# Design review: a minibinder against a Trm112 family protein

The target is a Trm112 family protein from Bacteroidota.

Target sequence: MRYETIEKLCCPFDKADLNLRAITVAEKNVIEGLLICQKCNRVYIIVSGIPIMNPDEYRDFKLEQAMMDKWNTYLQEKGEAPLLIMEDIEKCTNELA

Starting binder sequence: MSKFRASEDMYLLLLDSAKDGVKEMRKNGESEEAIKLVIIAFRRGAKFYGDNAQKAFEEYEKQ

All structures and binding outcomes described here are computed predictions, not measurements.

## 1. R44N

When R44N is applied to the starting design, the first incumbent, predicted binding is essentially unchanged. Binder Arg44, on helix 2, lies against target Tyr58 and hydrogen-bonds to the backbone of target Glu57. Asn44 keeps the tyrosine contact but gives up the hydrogen bond, which suggests that the bond is dispensable. The incumbent stays.

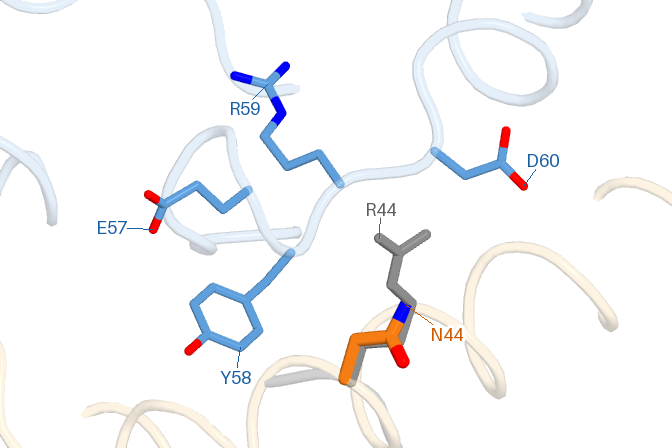
R44N near target Glu57, Tyr58, Arg59 and Asp60, with the old side chain gray, the new one orange and target residues blue. Here and below, any dashes link polar atoms that lie close in one sampled model; the text counts only contacts that most of the models share.

## 2. A18L

The A18L variant roughly keeps the incumbent's predicted affinity and is not adopted. On binder helix 1, leucine meets target Ile50 as alanine does. Elsewhere, binder Glu30, Leu37 and Val38 lose their respective contacts with target Ser48, Glu64 and Val47, which may offset any benefit of the larger side chain.

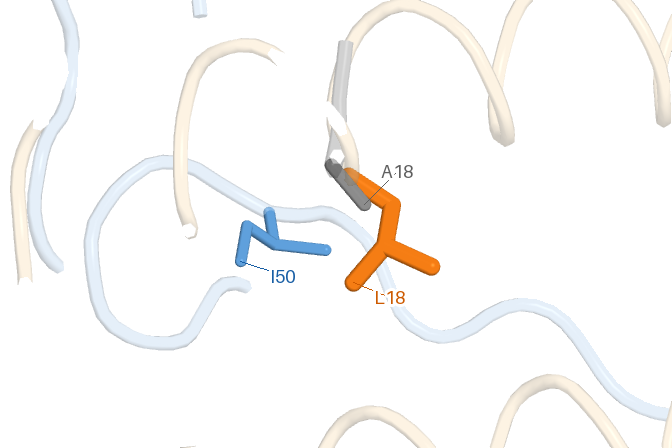
A18L beside target Ile50.

## 3. F4W

Here F4W keeps modelled binding steady, so the incumbent stands. Phe4, in the binder's N-terminal loop, rests against target Lys8, and their backbones share a hydrogen bond. Trp4 still leans on Lys8, but that bond disappears, as does the one from binder Arg44 to target Glu57. The larger ring brings no evident advantage.

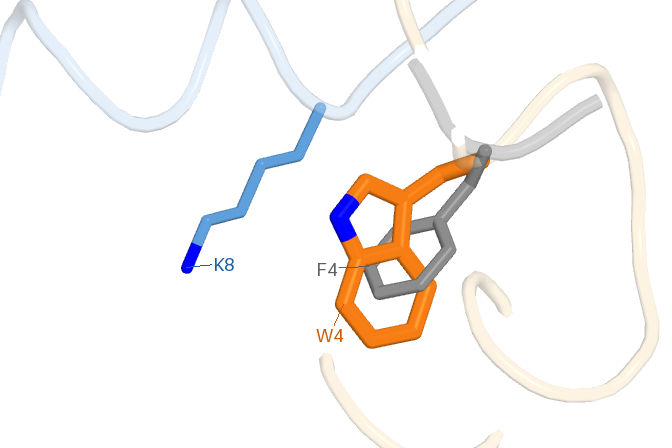
F4W beside target Lys8.

## 4. R44F

If you make R44F in this binder, predicted binding goes down sharply, and the mutation is dropped. The variant cannot be placed reliably on the target, so what replaces arginine's contacts with target Glu57 and Tyr58 is unknown. Losing the hydrogen bond is an unlikely explanation, since R44N loses it harmlessly. A rigid, nonpolar ring may simply fit poorly beside this polar target loop.

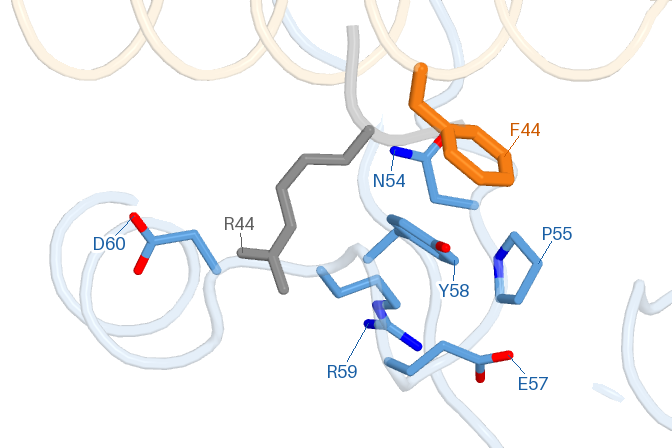
R44F among target Asn54, Pro55, Glu57, Tyr58, Arg59 and Asp60.

## 5. G21L

Set against the incumbent, G21L is predicted to underperform by a wide margin. Binder Gly21, on helix 1, only grazes target Ile50, and the leucine variant yields no trustworthy bound arrangement. The helix probably passes too close to the target here to accommodate a bulky side chain. Glycine is retained.

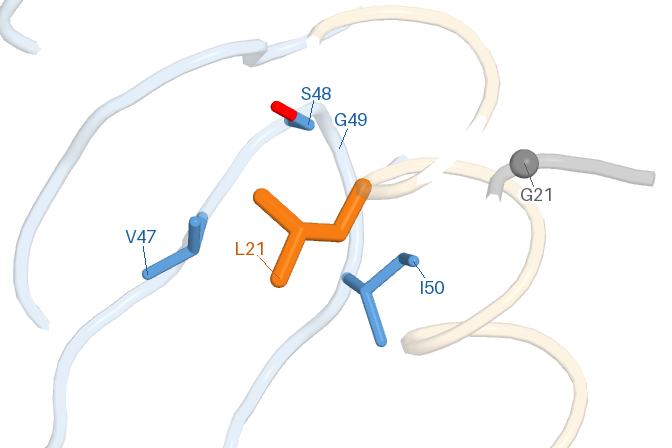
G21L laid onto the earlier design's pose, near target Val47, Ser48, Gly49 and Ile50.

## 6. K3E

Adding K3E should make little difference to predicted binding. Lys3, in the binder's N-terminal loop, forms a salt bridge with target Asp17, whereas Glu3 merely brushes target Lys15. Binder Arg44 also loses its bond to target Glu57. The salt bridge seems to contribute little, as is common where water competes for charged groups. The incumbent is unchanged.

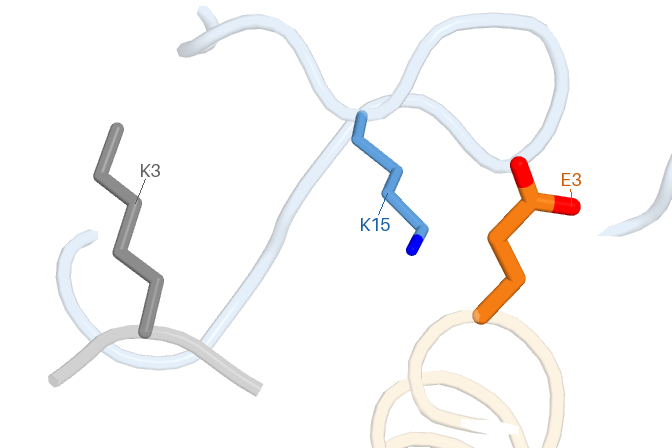
K3E near target Lys15, with the old binder laid onto the new pose.

## 7. A18G and A41G

When A18G and A41G are applied together, computed binding holds about level, and neither is kept. On binder helix 1, Gly18 retains only a trace of alanine's contact with target Ile50. On helix 2, Gly41 loses alanine's contact with target Ile52, though its backbone still bonds to target Asn54. Binder Met25 parts from target Ser48, and binder Arg44 loses its bond to target Glu57. The contacts do not explain why these losses are tolerated.

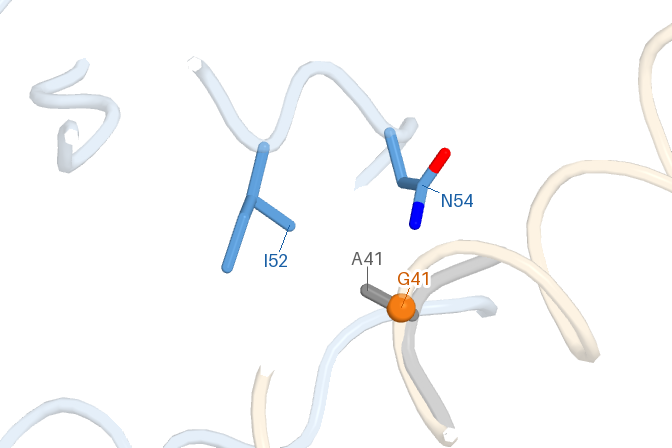
A41G beside target Ile52 and Asn54.

## 8. A41S

The A41S variant gains predicted affinity and becomes the incumbent. Like alanine, binder Ser41 sits against target Ile52 and hydrogen-bonds through its backbone to target Asn54, so the contacts do not account for the gain. A small hydroxyl group may suit the boundary between nonpolar and polar target residues, but no new bond is evident.

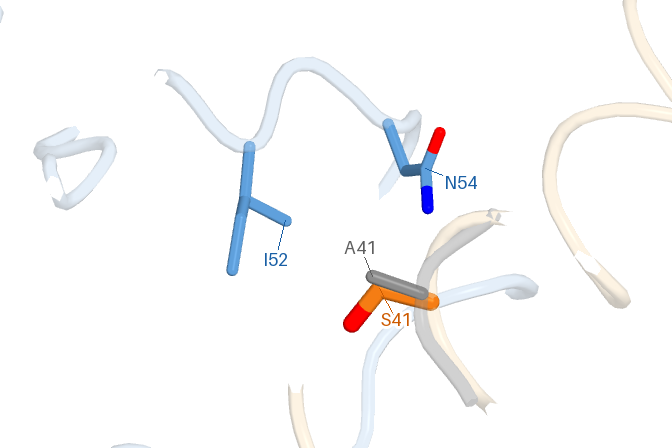
A41S beside target Ile52 and Asn54.

## 9. E30R

Here E30R leaves predicted binding level with the new incumbent and is set aside. Glu30, in the loop between binder helices 1 and 2, hydrogen-bonds to target Ser48, while Arg30 finds no lasting partner on the target. Neither the bond nor the negative charge appears essential.

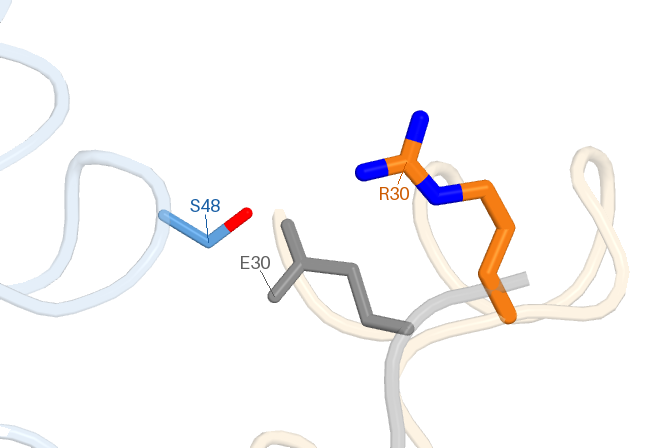
E30R near target Ser48.

## 10. A34M and I40K

If you make A34M and I40K on binder helix 2, modelled binding stays put. Ala34 has no consistent target contact, but Met34 reaches Leu63 and Met67 on a target helix. Lys40 trades isoleucine's glancing contact with target Leu63 for a salt bridge with target Asp60. Meanwhile, binder Glu30 loses target Ser48, and binder Val38 loses target Val47 and Ile50. Gains and losses may cancel, and neither mutation is carried forward.

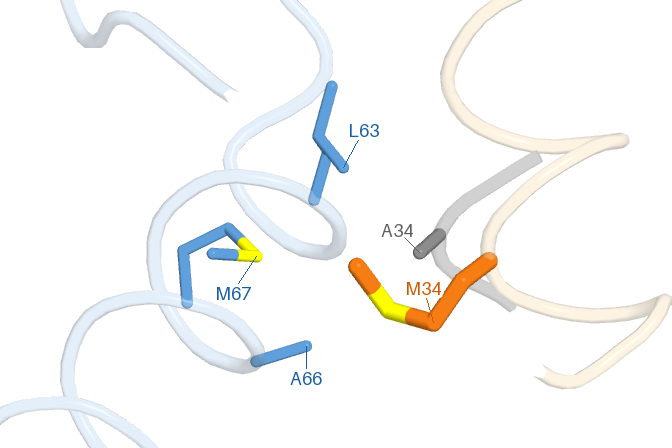
A34M near target Leu63, Ala66 and Met67.

## 11. M1G and S17I

Set against the incumbent, the design with M1G and S17I is predicted to outperform it, and both mutations join A41S. Binder residue 1 has no stable target contact as either methionine or glycine. On helix 1, Ser17 only skims target Ile50, whereas Ile17 settles against it. This hydrophobic pairing is a plausible source of the gain, but neither mutation is tested alone, so the credit cannot be assigned.

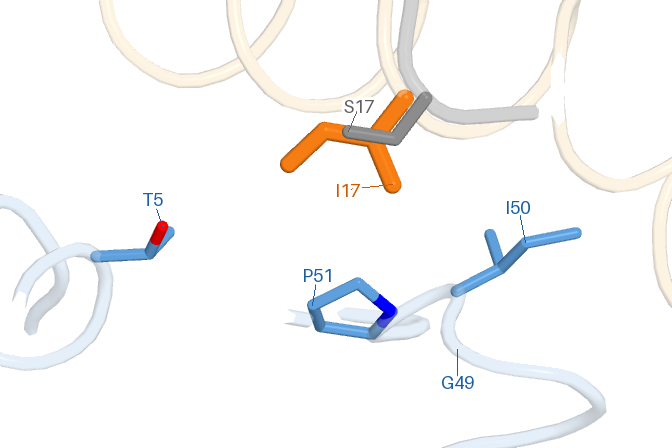
S17I near target Thr5, Gly49, Ile50 and Pro51.

## 12. F4M and R44N

Adding F4M and R44N is expected to leave binding much the same. In the binder's N-terminal loop, Met4 fails to hold phenylalanine's contact with target Lys8. On helix 2, Asn44 again keeps target Tyr58 while losing the bond to target Glu57. Both lost interactions look optional, and the incumbent remains.

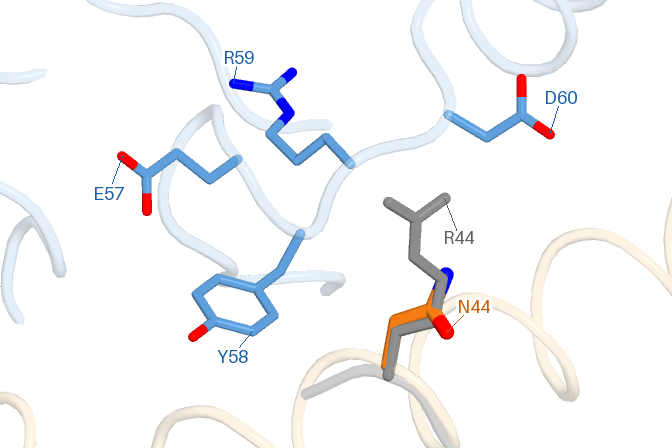
R44N near target Glu57, Tyr58, Arg59 and Asp60.

## 13. R5F

When R5F is applied, predicted binding persists about unchanged. Arginine and phenylalanine at this binder loop position both make only marginal contact with target Cys10 and Lys15. The side chain is probably too loosely engaged for its chemistry to matter much, and Arg5 stays.

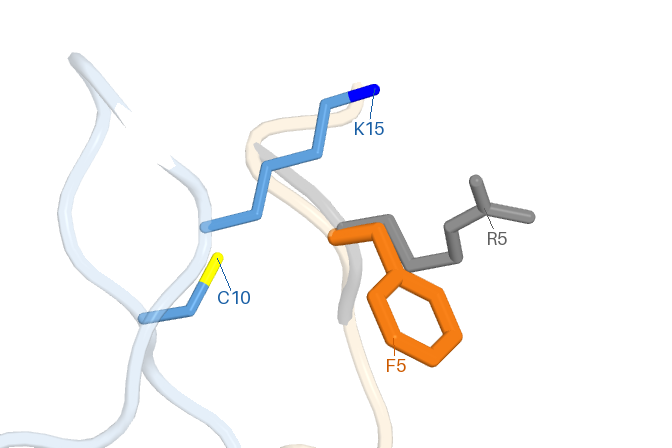
R5F near target Cys10 and Lys15.

## 14. S2P

The S2P variant gains affinity in the prediction and takes over as the incumbent. Binder Ser2 lightly brushes target Glu7, Pro2 has no persistent target contact, and binder Val38 loses its contact with target Val47. These changes do not explain the improvement. Proline restricts backbone motion and might steady the N-terminal loop, though that is conjecture.

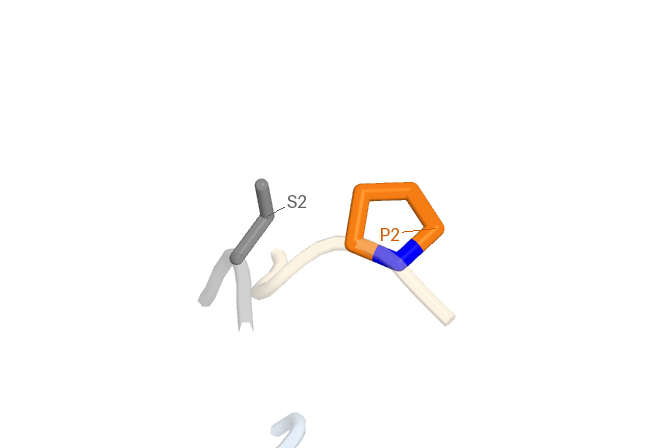
S2P, with no target residue close enough to be drawn.

## 15. L37F and V38Y

Here L37F and V38Y together lower predicted binding greatly, and both are rejected. On binder helix 2, Phe37 keeps leucine's contacts with target Ile52, Leu63 and Glu64 and adds target Ile45. Tyr38 keeps valine's contact with target Ile50, adds target Val47 and Ile52, and hydrogen-bonds to the Val47 backbone.

However, binder Ile17 separates from target Ile50, and binder Glu30 loses its bond to target Ser48. The rings may wedge helix 1 away from the target despite their richer local contacts. Neither mutation can be blamed individually.

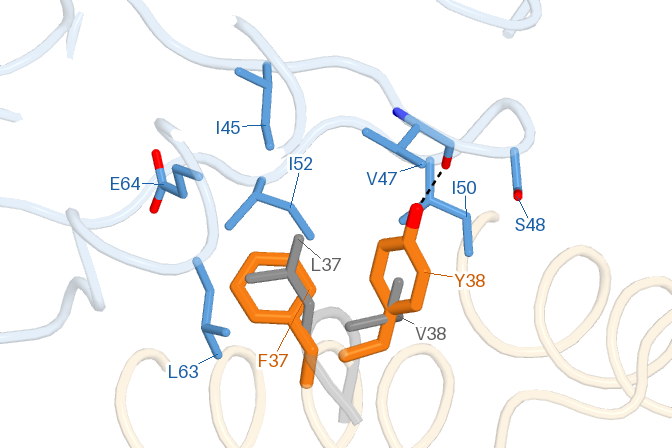
L37F and V38Y among target Ile45, Val47, Ser48, Ile50, Ile52, Leu63 and Glu64.

## 16. K36R

If you make K36R, computed binding stays about where it is, and the incumbent holds. Lys36, on binder helix 2, makes no sustained contact with the target, and Arg36 only just reaches target Leu63. A swap that preserves charge at the rim of the interface probably has little to alter.

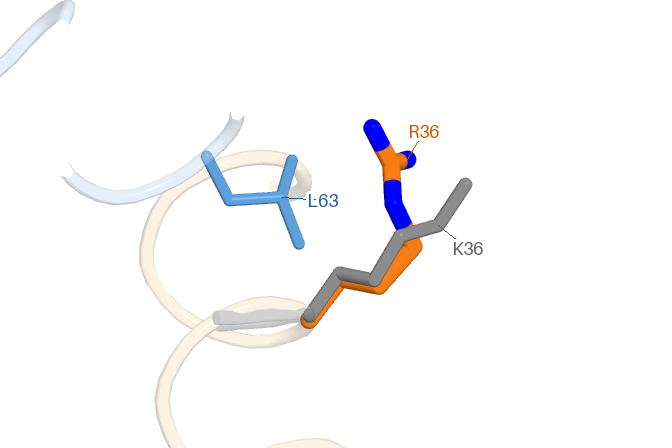
K36R near target Leu63.

## The best design and what the target wants

The best design overall is design 14, which carries M1G, S2P, S17I and A41S. It is predicted to bind far better than the starting design, and its interface is modelled with confidence.

Final binder sequence: GPKFRASEDMYLLLLDIAKDGVKEMRKNGESEEAIKLVIISFRRGAKFYGDNAQKAFEEYEKQ

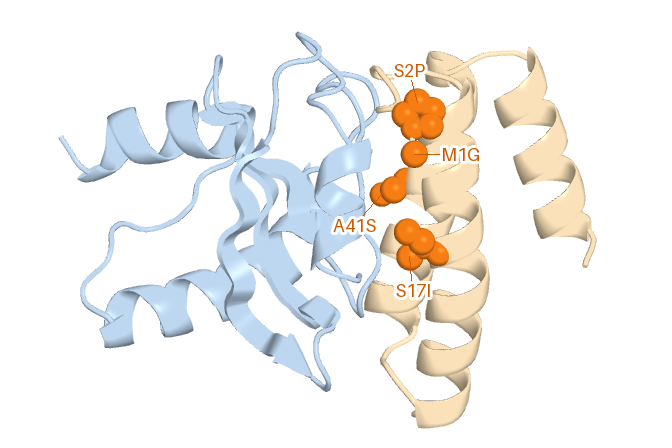
The whole final complex, with the target pale blue, the binder pale orange and side chains that differ from the start as orange spheres.

The predictions favor a largely hydrophobic binder face over the target loop from Ile50 to Tyr58. Binder Ile17, Val38 and Phe42 gather around target Ile50, while binder Leu37 spans target Ile52, Leu63 and Glu64. Binder Met10, Leu13 and Leu14 between them cover target Lys8, Leu9, Pro51 and Met53. Binder Lys47 and Phe48 meet target Tyr58, and binder Tyr49 bonds to the backbone of target Met53. Of these binder positions, only 17, 37 and 38 are varied, so the case for the others rests on the modelled structure alone.

Within the binder, the favored side chains are glycine at 21, serine at 41, aliphatic residues at 37 and 38, and a polar residue such as arginine or asparagine at 44. Isoleucine at 17 is favored together with glycine at 1, and proline at 2 helps without a lasting target contact. The polar links made by Lys3, Glu30 and Arg44 appear expendable, and position 18 tolerates both smaller and larger residues.

The mutations to avoid are leucine at 21, phenylalanine at 44 and the aromatic pair at 37 and 38. Extra contacts bring no predicted gain in the designs that also give up existing packing around target Ile50.